Scientist: The target is a lipoyl-binding domain-containing protein from Peptostreptococcus.

Target sequence: MREKIKVPKVNDCCSVSKLHEWKVDLGESFKSGDVVCVIDNLSDKHSIKASKGGILVEKIIYENSIVEDSQIIGVFEVDPEDEGDDSNSPALEFVYKILSKIRKNDKQ

Starting minibinder: SMSAAERAEEQRSRRMMARHIVAFVRRNRREGREITRAMVRNMVRRRSRVYRNLRPYEDQIVQAAMIYVAAARQ

The two are predicted to dock like this:
Amino acid sequence: MREKIKVPKVNDCCSVSKLHEWKVDLGESFKSGDVVCVIDNLSDKHSIKASKGGILVEKIIYENSIVEDSQIIGVFEVDPEDEGDDSNSPALEFVYKILSKIRKNDKQ
Amino acid sequence: SMSAAERAEEQRSRRMMARHIVAFVRRNRREGREITRAMVRNMVRRRSRVYRNLRPYEDQIVQAAMIYVAAARQ
Repeated sequence: MREKIKVPKVNDCCSVSKLHEWKVDLGESFKSGDVVCVIDNLSDKHSIKASKGGILVEKIIYENSIVEDSQIIGVFEVDPEDEGDDSNSPALEFVYKILSKIRKNDKQ
Repeated sequence: SMSAAERAEEQRSRRMMARHIVAFVRRNRREGREITRAMVRNMVRRRSRVYRNLRPYEDQIVQAAMIYVAAARQ
């Protein structure tokens, strides 16, 4: 599922902001609460935090471009909602066991 | 050789990657999509940008994920 990243309300009526910096790249994973972008409203810098974990799939607005409140600046693929117990899942342990055995310099 | 701290961080990264693999397989199966090696490779590459200490193992991680995909069908 894909969701849009919107500029939060950081201005009084009639003001605009600048997209100062993307903190994540295309294809980069992030968690709920991670800063994905910083905007500058001429008074201060404001961090846009992810509402959900996901992977950034599109940057719609370039750094240093003008943005307005509620403007869509990017799109992310939402992480699957997983109701399972992360610490004790049999599937997780199966996959982790295989991954834990991978070696950098193992061979003849 | 790697320090104890570096080994511990690498193992944490491997556990996080395992979580992403399990979640990826569950999601695609729930949505009725066939899971291909190309899909798995793309997913692993995206996560390796976050877990940079796993980059040297990308192909091996893809193979591990494909083993899980095959096992989960049974």

Colleague: Every structure and binding outcome here comes from computation rather than experiment.

Scientist: What does Tyr57→Gln do, in a binder loop?

Colleague: Predicted affinity decreases, so Tyr57 stays. Its ring rests against the target's Ile102, Arg103 and Lys104. The glutamine variant cannot be placed reliably on the target, so lost packing is only a plausible explanation.

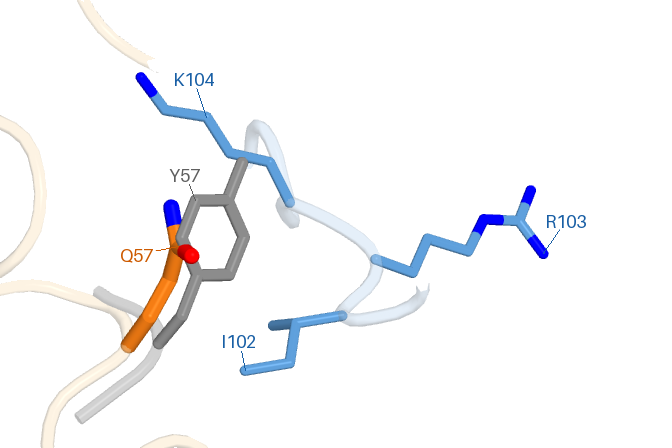
Tyr57→Gln, with the old side chain gray, the new one orange, and target Ile102, Arg103 and Lys104 blue. Dashes in these pictures mark polar contacts in a single prediction; the text goes by what most predictions agree on, which may be fewer bonds.

Scientist: And Arg14→Lys, in the binder's first helix?

Colleague: Predicted affinity is about the same, and the parent sequence stands. Arginine hydrogen-bonds to the target backbone at Leu99, Ser100 and Ile102. Lysine keeps only the Ile102 bond but still lies against Tyr96 and Leu99, which apparently suffices.

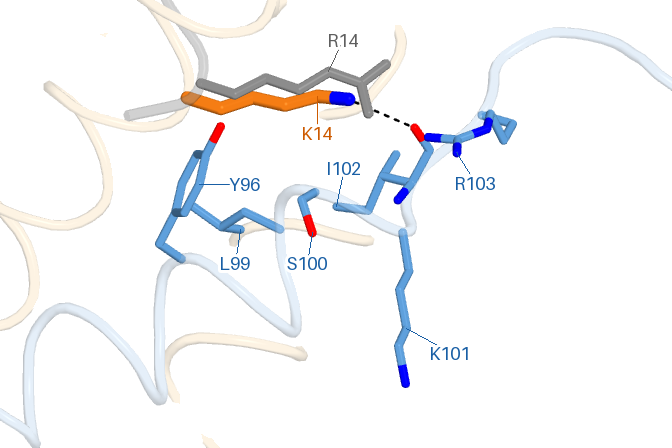
Arg14→Lys beside target Tyr96, Leu99, Ser100 and Ile102.

Scientist: What about Arg14→Lys + Arg19→Lys + Ala23→Phe + Arg27→Ser, all along that helix?

Colleague: This variant is predicted to bind more tightly and becomes the parent sequence. Where Ala23 touches only target Pro80, phenylalanine also reaches Ile55, Glu77, Val78 and Asp79. Ser27 turns a glancing contact with target Glu77 into a hydrogen bond, Lys19 keeps contact with target Leu92, and Lys14 behaves as before. The binder shifts, bringing its Phe24 onto target Ile55 and its Asn28 to the backbone of target Gly27. The ring's broad coverage looks useful, but no mutation can take sole credit.

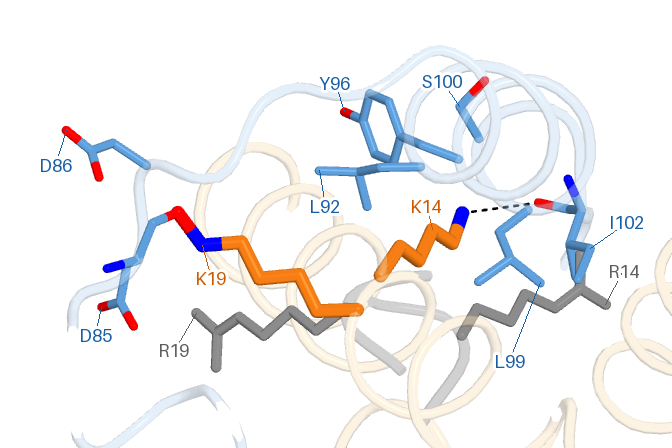
Arg14→Lys and Arg19→Lys with target Asp86, Leu92, Tyr96 and Leu99.

Scientist: How does Arg47→Met fare in the second helix?

Colleague: It is predicted to bind more weakly and is dropped. Arginine forms a salt bridge with target Asp79 and a hydrogen bond to the backbone of Phe30. Uncharged methionine only grazes target Ser29, suggesting that this position needs a polar partnership.

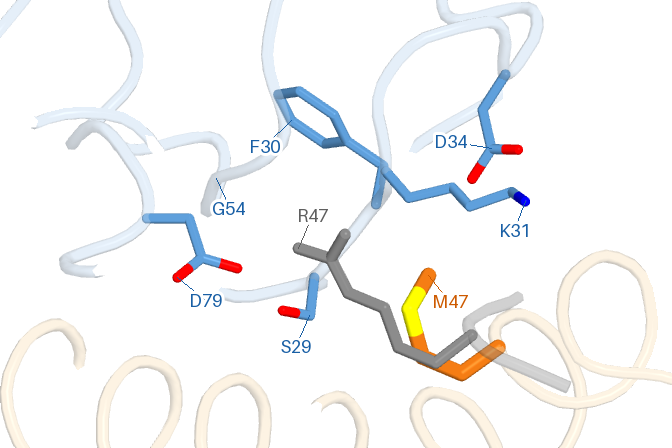
Arg47→Met near target Ser29, Phe30 and Asp79.

Scientist: What happens with Glu31→Leu, late in the first helix?

Colleague: Predicted affinity increases, and leucine joins the parent sequence. It gives up glutamate's salt bridge to target Arg2, but keeps contact with Val57 and adds Leu26. Binder Arg33 also gains a hydrogen bond to the Leu26 backbone. A nonpolar side chain probably suits this hydrophobic patch well enough to outweigh contacts lost by binder Met39 and Asn42.

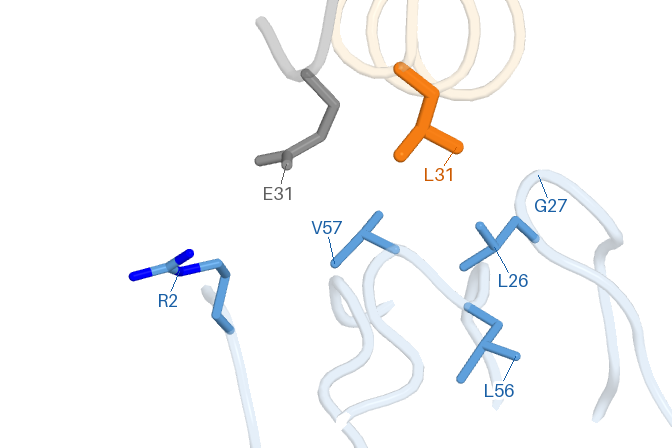
Glu31→Leu with target Arg2, Leu26 and Val57.

Scientist: And Gln11→Met + Lys19→Arg + Phe23→Ala + Pro56→Ile, spanning the first helix and a loop?

Colleague: Predicted affinity decreases, so none is kept. Alanine abandons the target patch around Ile55 and Pro80, and Met11 loses the hydrogen bond to target Tyr96. The binder shifts, and its Ser27 parts from target Glu77. Arg19 preserves a salt bridge to target Asp86 and Ile56 reaches target Lys104, apparently without compensating. The missing ring is one suspect among several.

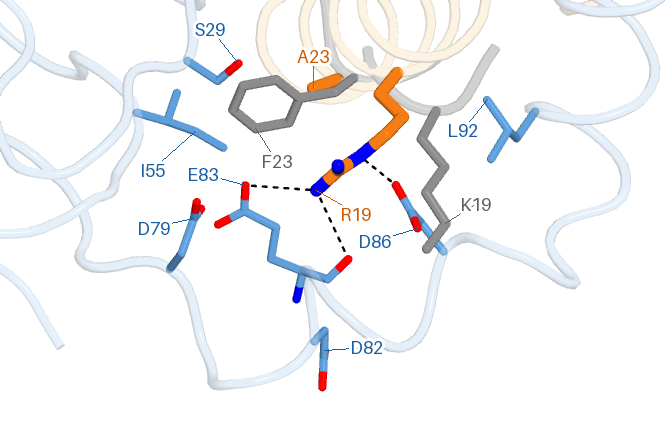
Lys19→Arg and Phe23→Ala with target Ile55, Asp79, Asp86 and Leu92.

Scientist: What of Gln11→Met + Arg15→Tyr, a helical turn apart?

Colleague: Predicted affinity hardly moves, and the parent sequence is unchanged. Met11 touches target Tyr96 and Ser100 without glutamine's hydrogen bond. Tyr15 trades salt bridges to target Asp86 and Glu93 for added contact with Leu92. New packing may roughly offset the polar losses.

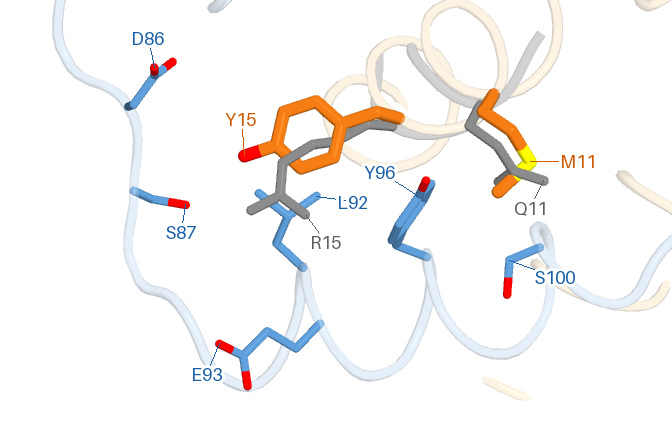
Gln11→Met and Arg15→Tyr beside target Leu92, Glu93, Tyr96 and Ser100.

Scientist: In the third helix, what does Tyr68→Gln do?

Colleague: It leaves predicted affinity about level and is not adopted. Tyrosine covers target Ala91, Phe94 and Val95, while glutamine reaches only Val95. Binder Ala71 loses target Phe94 as binder Val22 gains target Leu92. Despite its contacts, this ring seems dispensable.

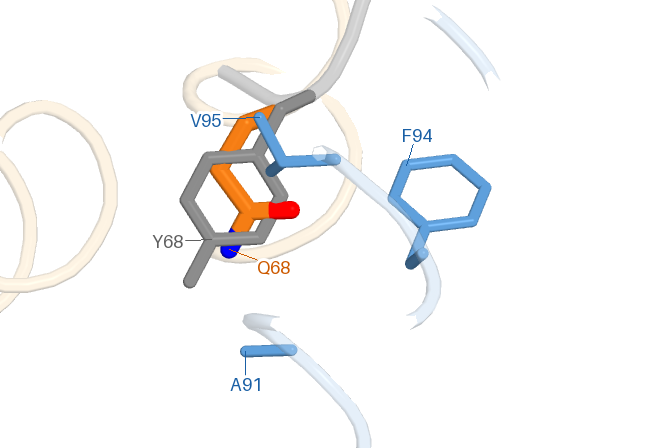
Tyr68→Gln with target Ala91, Phe94 and Val95.

Scientist: And Phe23→Trp + Tyr68→Phe, in the first and third helices?

Colleague: That pair is predicted to bind more weakly and is set aside. Phe68 keeps tyrosine's contacts. Trp23 hydrogen-bonds to the target backbone at Val78 but loses packing against Gly54 and Asp79, and binder Ser27 loses its bond to target Glu77. The larger ring may fit less well, though it is not isolated here.

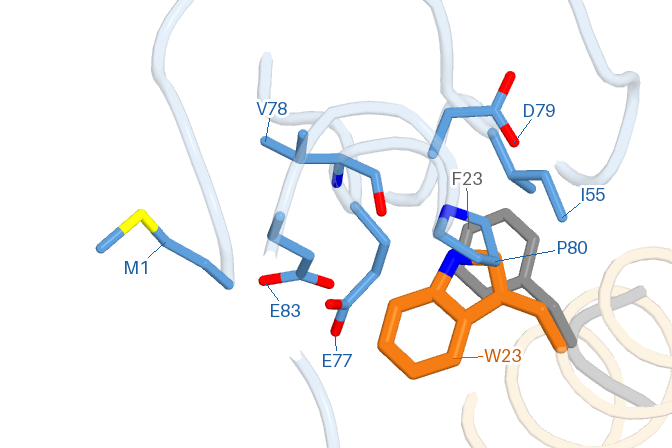
Phe23→Trp near target Ile55, Glu77, Val78 and Pro80.

Scientist: What comes of Arg30→Asn + Arg46→Thr, in the first and second helices?

Colleague: There is little change in predicted affinity, so both arginines stay. Asn30 replaces a salt bridge to target Glu77 with hydrogen bonds to Glu77 and Arg2, plus contact with Val57. Thr46 loses arginine's links to target Glu28 and Ser29. Either the effects cancel or neither matters much.

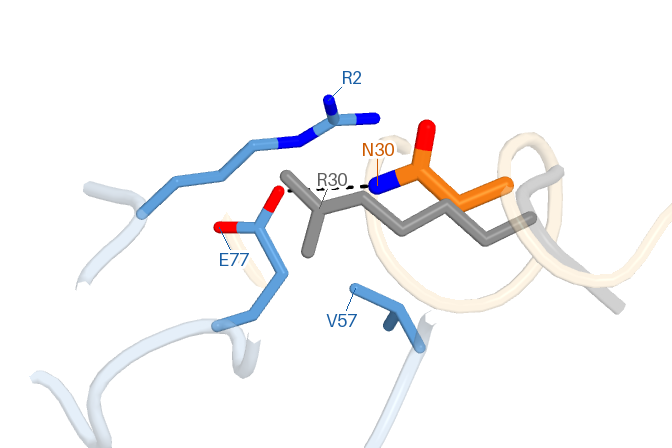
Arg30→Asn with target Arg2, Val57 and Glu77, the old binder overlaid on the new pose.

Scientist: How about Ser27→Pro + Arg46→Tyr, in those same helices?

Colleague: Predicted affinity decreases, and both are discarded. Tyr46 gives up the salt bridge to target Glu28 but hydrogen-bonds to Asp34 and the Lys31 backbone. Pro27 loses serine's bond to target Glu77, and neighbouring binder Asn28 lets go of target Gly27. Proline lacks the backbone hydrogen that helices rely on, so local distortion could contribute.

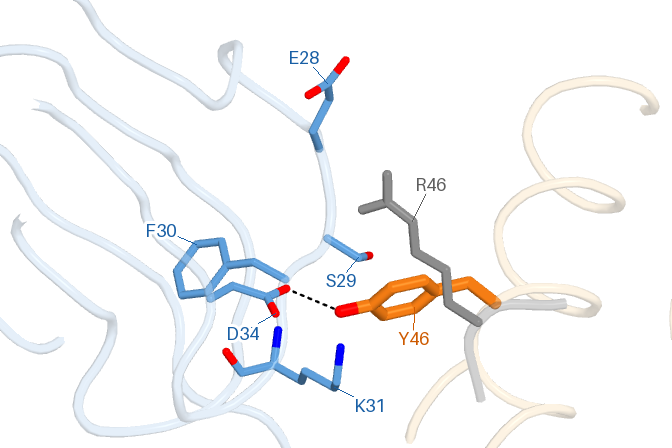
Arg46→Tyr beside target Glu28, Ser29, Phe30, Lys31 and Asp34.

Scientist: And Met2→Asp + Ile21→Trp + Ser27→Tyr + Arg33→Leu, in and around the first helix?

Colleague: The variant is predicted to bind more weakly, so the parent sequence holds. Trp21 adds contact with target Leu99, and binder position 2 makes no lasting contact either way. However, Tyr27 loses the hydrogen bond to target Glu77, Leu33 loses the one to target Leu26, and binder Arg30 loses its salt bridge. These losses plausibly outweigh the added packing.

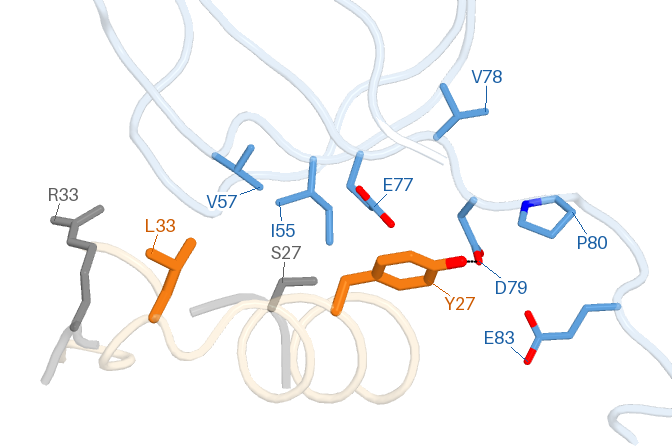
Ser27→Tyr and Arg33→Leu with target Ile55, Val57 and Glu77.

Scientist: What does Asn28→Met + Leu31→Phe do, late in that helix?

Colleague: Predicted affinity decreases, and neither carries forward. Met28 reaches target Val57 but cannot reproduce asparagine's hydrogen bond to the Gly27 backbone. Phe31 keeps target Val57 while exchanging Leu26 for Arg2. Extra hydrophobic bulk seems a poor substitute for the original contacts.

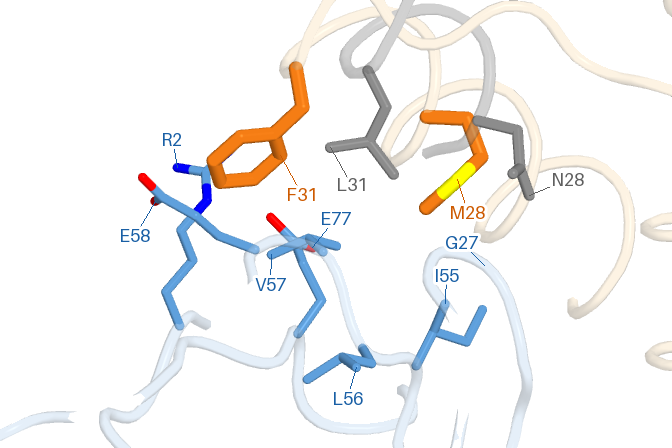
Asn28→Met and Leu31→Phe near target Arg2, Gly27 and Val57.

Scientist: Near the binder's amino terminus, what about Met2→Thr + Gln11→His?

Colleague: Predicted affinity is essentially unchanged, and the parent sequence stays. Neither methionine nor threonine engages the target steadily. His11 loses contact with target Ser100 but preserves the hydrogen bond to Tyr96, so it appears an adequate stand-in.

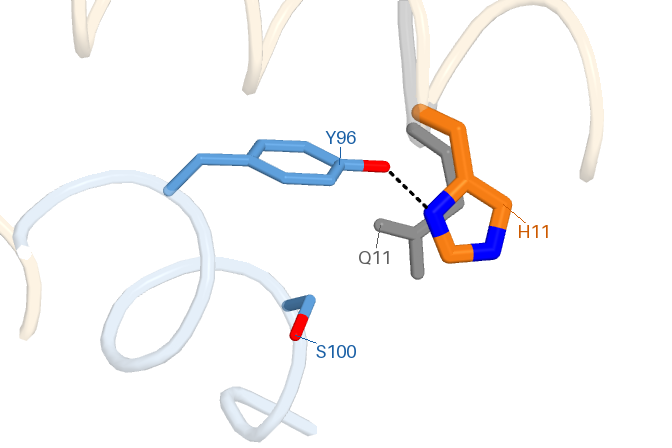
Gln11→His with target Tyr96 and Ser100.

Scientist: And Phe23→Ala + Ser27→Arg, restoring two starting residues in the first helix?

Colleague: This is predicted to bind far more weakly and is rejected. Phe23 and Ser27 both engage target Ile55 and Glu77, whereas neither replacement holds any steady contact. The binder shifts, and its Lys14, Phe24 and Asn28 lose contacts too. Together, the two positions appear to anchor the helix.

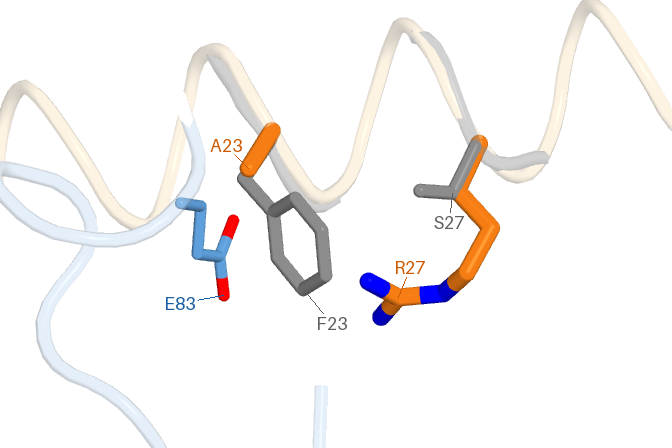
Phe23→Ala and Ser27→Arg with target Glu83, the old binder overlaid on the new pose.

Scientist: What about Arg15→Ile + Ala18→Ile + Asn28→Met + Arg33→Tyr, in the first helix and following loop?

Colleague: Predicted affinity decreases sharply, so all are dropped. In the parent sequence, Arg15 pairs with target Asp86 and Glu93, Ala18 sits against target Val95 and Tyr96, and Asn28 and Arg33 bond to the target backbone. Crowding at position 18 and lost polar contacts are possible causes, but the variant's placement is too uncertain to tell.

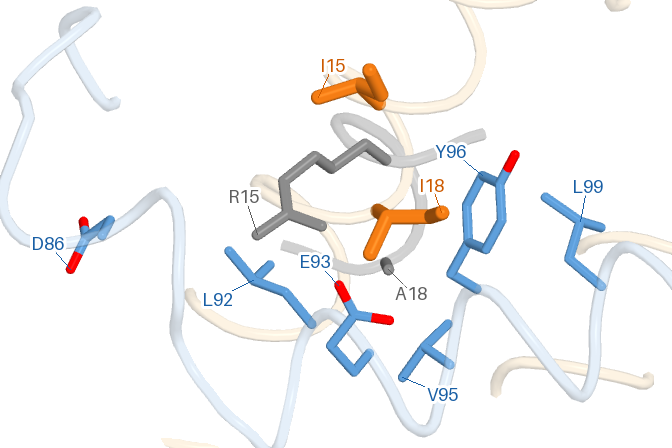
Arg15→Ile and Ala18→Ile with target Asp86, Glu93, Val95 and Tyr96.

Scientist: How does Arg47→Glu + Tyr68→Gln fare, in the second and third helices?

Colleague: It is predicted to bind far more tightly and becomes the parent sequence. Reversing the charge switches position 47's salt bridge from target Asp79 to target Lys31, although the like-charged Asp79 remains close. Binder Arg49 also gains a bridge to target Asp34. Gln68 again keeps only target Val95. Since that mutation alone is neutral, Glu47 probably drives the gain. This fits the methionine result too: either charge finds a partner here, while a nonpolar side chain does not.

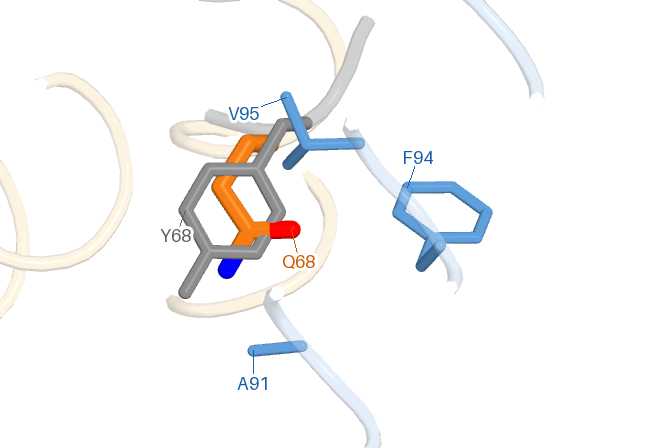
Tyr68→Gln beside target Ala91, Phe94 and Val95.

Scientist: And Arg15→Tyr + Ser48→Leu, in the first and second helices?

Colleague: Predicted affinity increases, and both are kept. In this parent sequence, Arg15 only leans on target Tyr96. Tyrosine keeps that contact, adds Leu92 and hydrogen-bonds to Asp86. Unlike in the earlier, neutral Tyr15 variant, it displaces no salt bridges of Arg15, which may explain the difference. Neither serine nor leucine at 48 touches the target steadily, but leucine could stabilize the helix, so the credit remains unresolved.

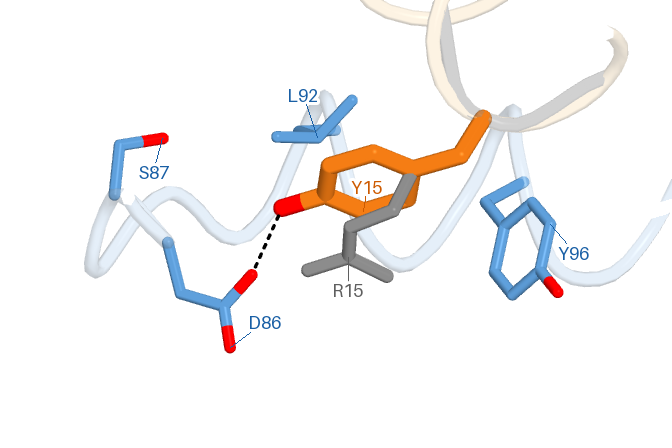
Arg15→Tyr with target Asp86, Leu92 and Tyr96.

Scientist: Which design is best overall?

Colleague: That one, predicted to bind far more tightly than the start, with a confidently modelled interface. It carries Arg14→Lys + Arg15→Tyr + Arg19→Lys + Ala23→Phe + Arg27→Ser + Glu31→Leu + Arg47→Glu + Ser48→Leu + Tyr68→Gln.

Final sequence: SMSAAERAEEQRSKYMMAKHIVFFVRSNRRLGREITRAMVRNMVRRELRVYRNLRPYEDQIVQAAMIQVAAARQ

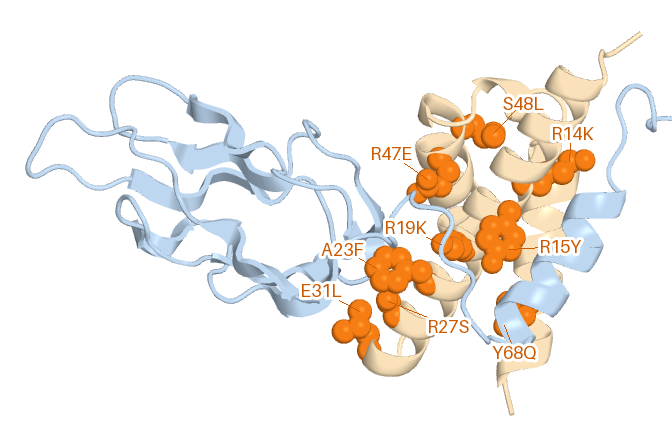
The final complex, with the target pale blue, the binder pale orange, and side chains that differ from the start as orange spheres.

Scientist: So what does this target want from a binder?

Colleague: The predictions favor a first helix that spans the target's strands and helical surface. On the strands, they favor phenylalanine at binder position 23 with a small polar serine at 27, facing target Ile55 and Glu77, and leucine at 31 against target Val57. Binder Asn28 and Arg33 supply hydrogen bonds to the target backbone that seem worth keeping. In the second helix, position 47 does best with a charge, particularly glutamate facing target Lys31.

Along the target's stretch from Leu92 to Lys104, the favored binder has tyrosines at 15 and 57 and retains a small alanine at 18, while positions 11, 14 and 68 tolerate some substitution. The predictions discourage glutamine at 57 and methionine at 47. With less certainty, because these mutations come in combinations, they also discourage alanine or tryptophan at 23, proline or large residues at 27, and replacing the backbone-binding polar side chains with hydrophobic bulk.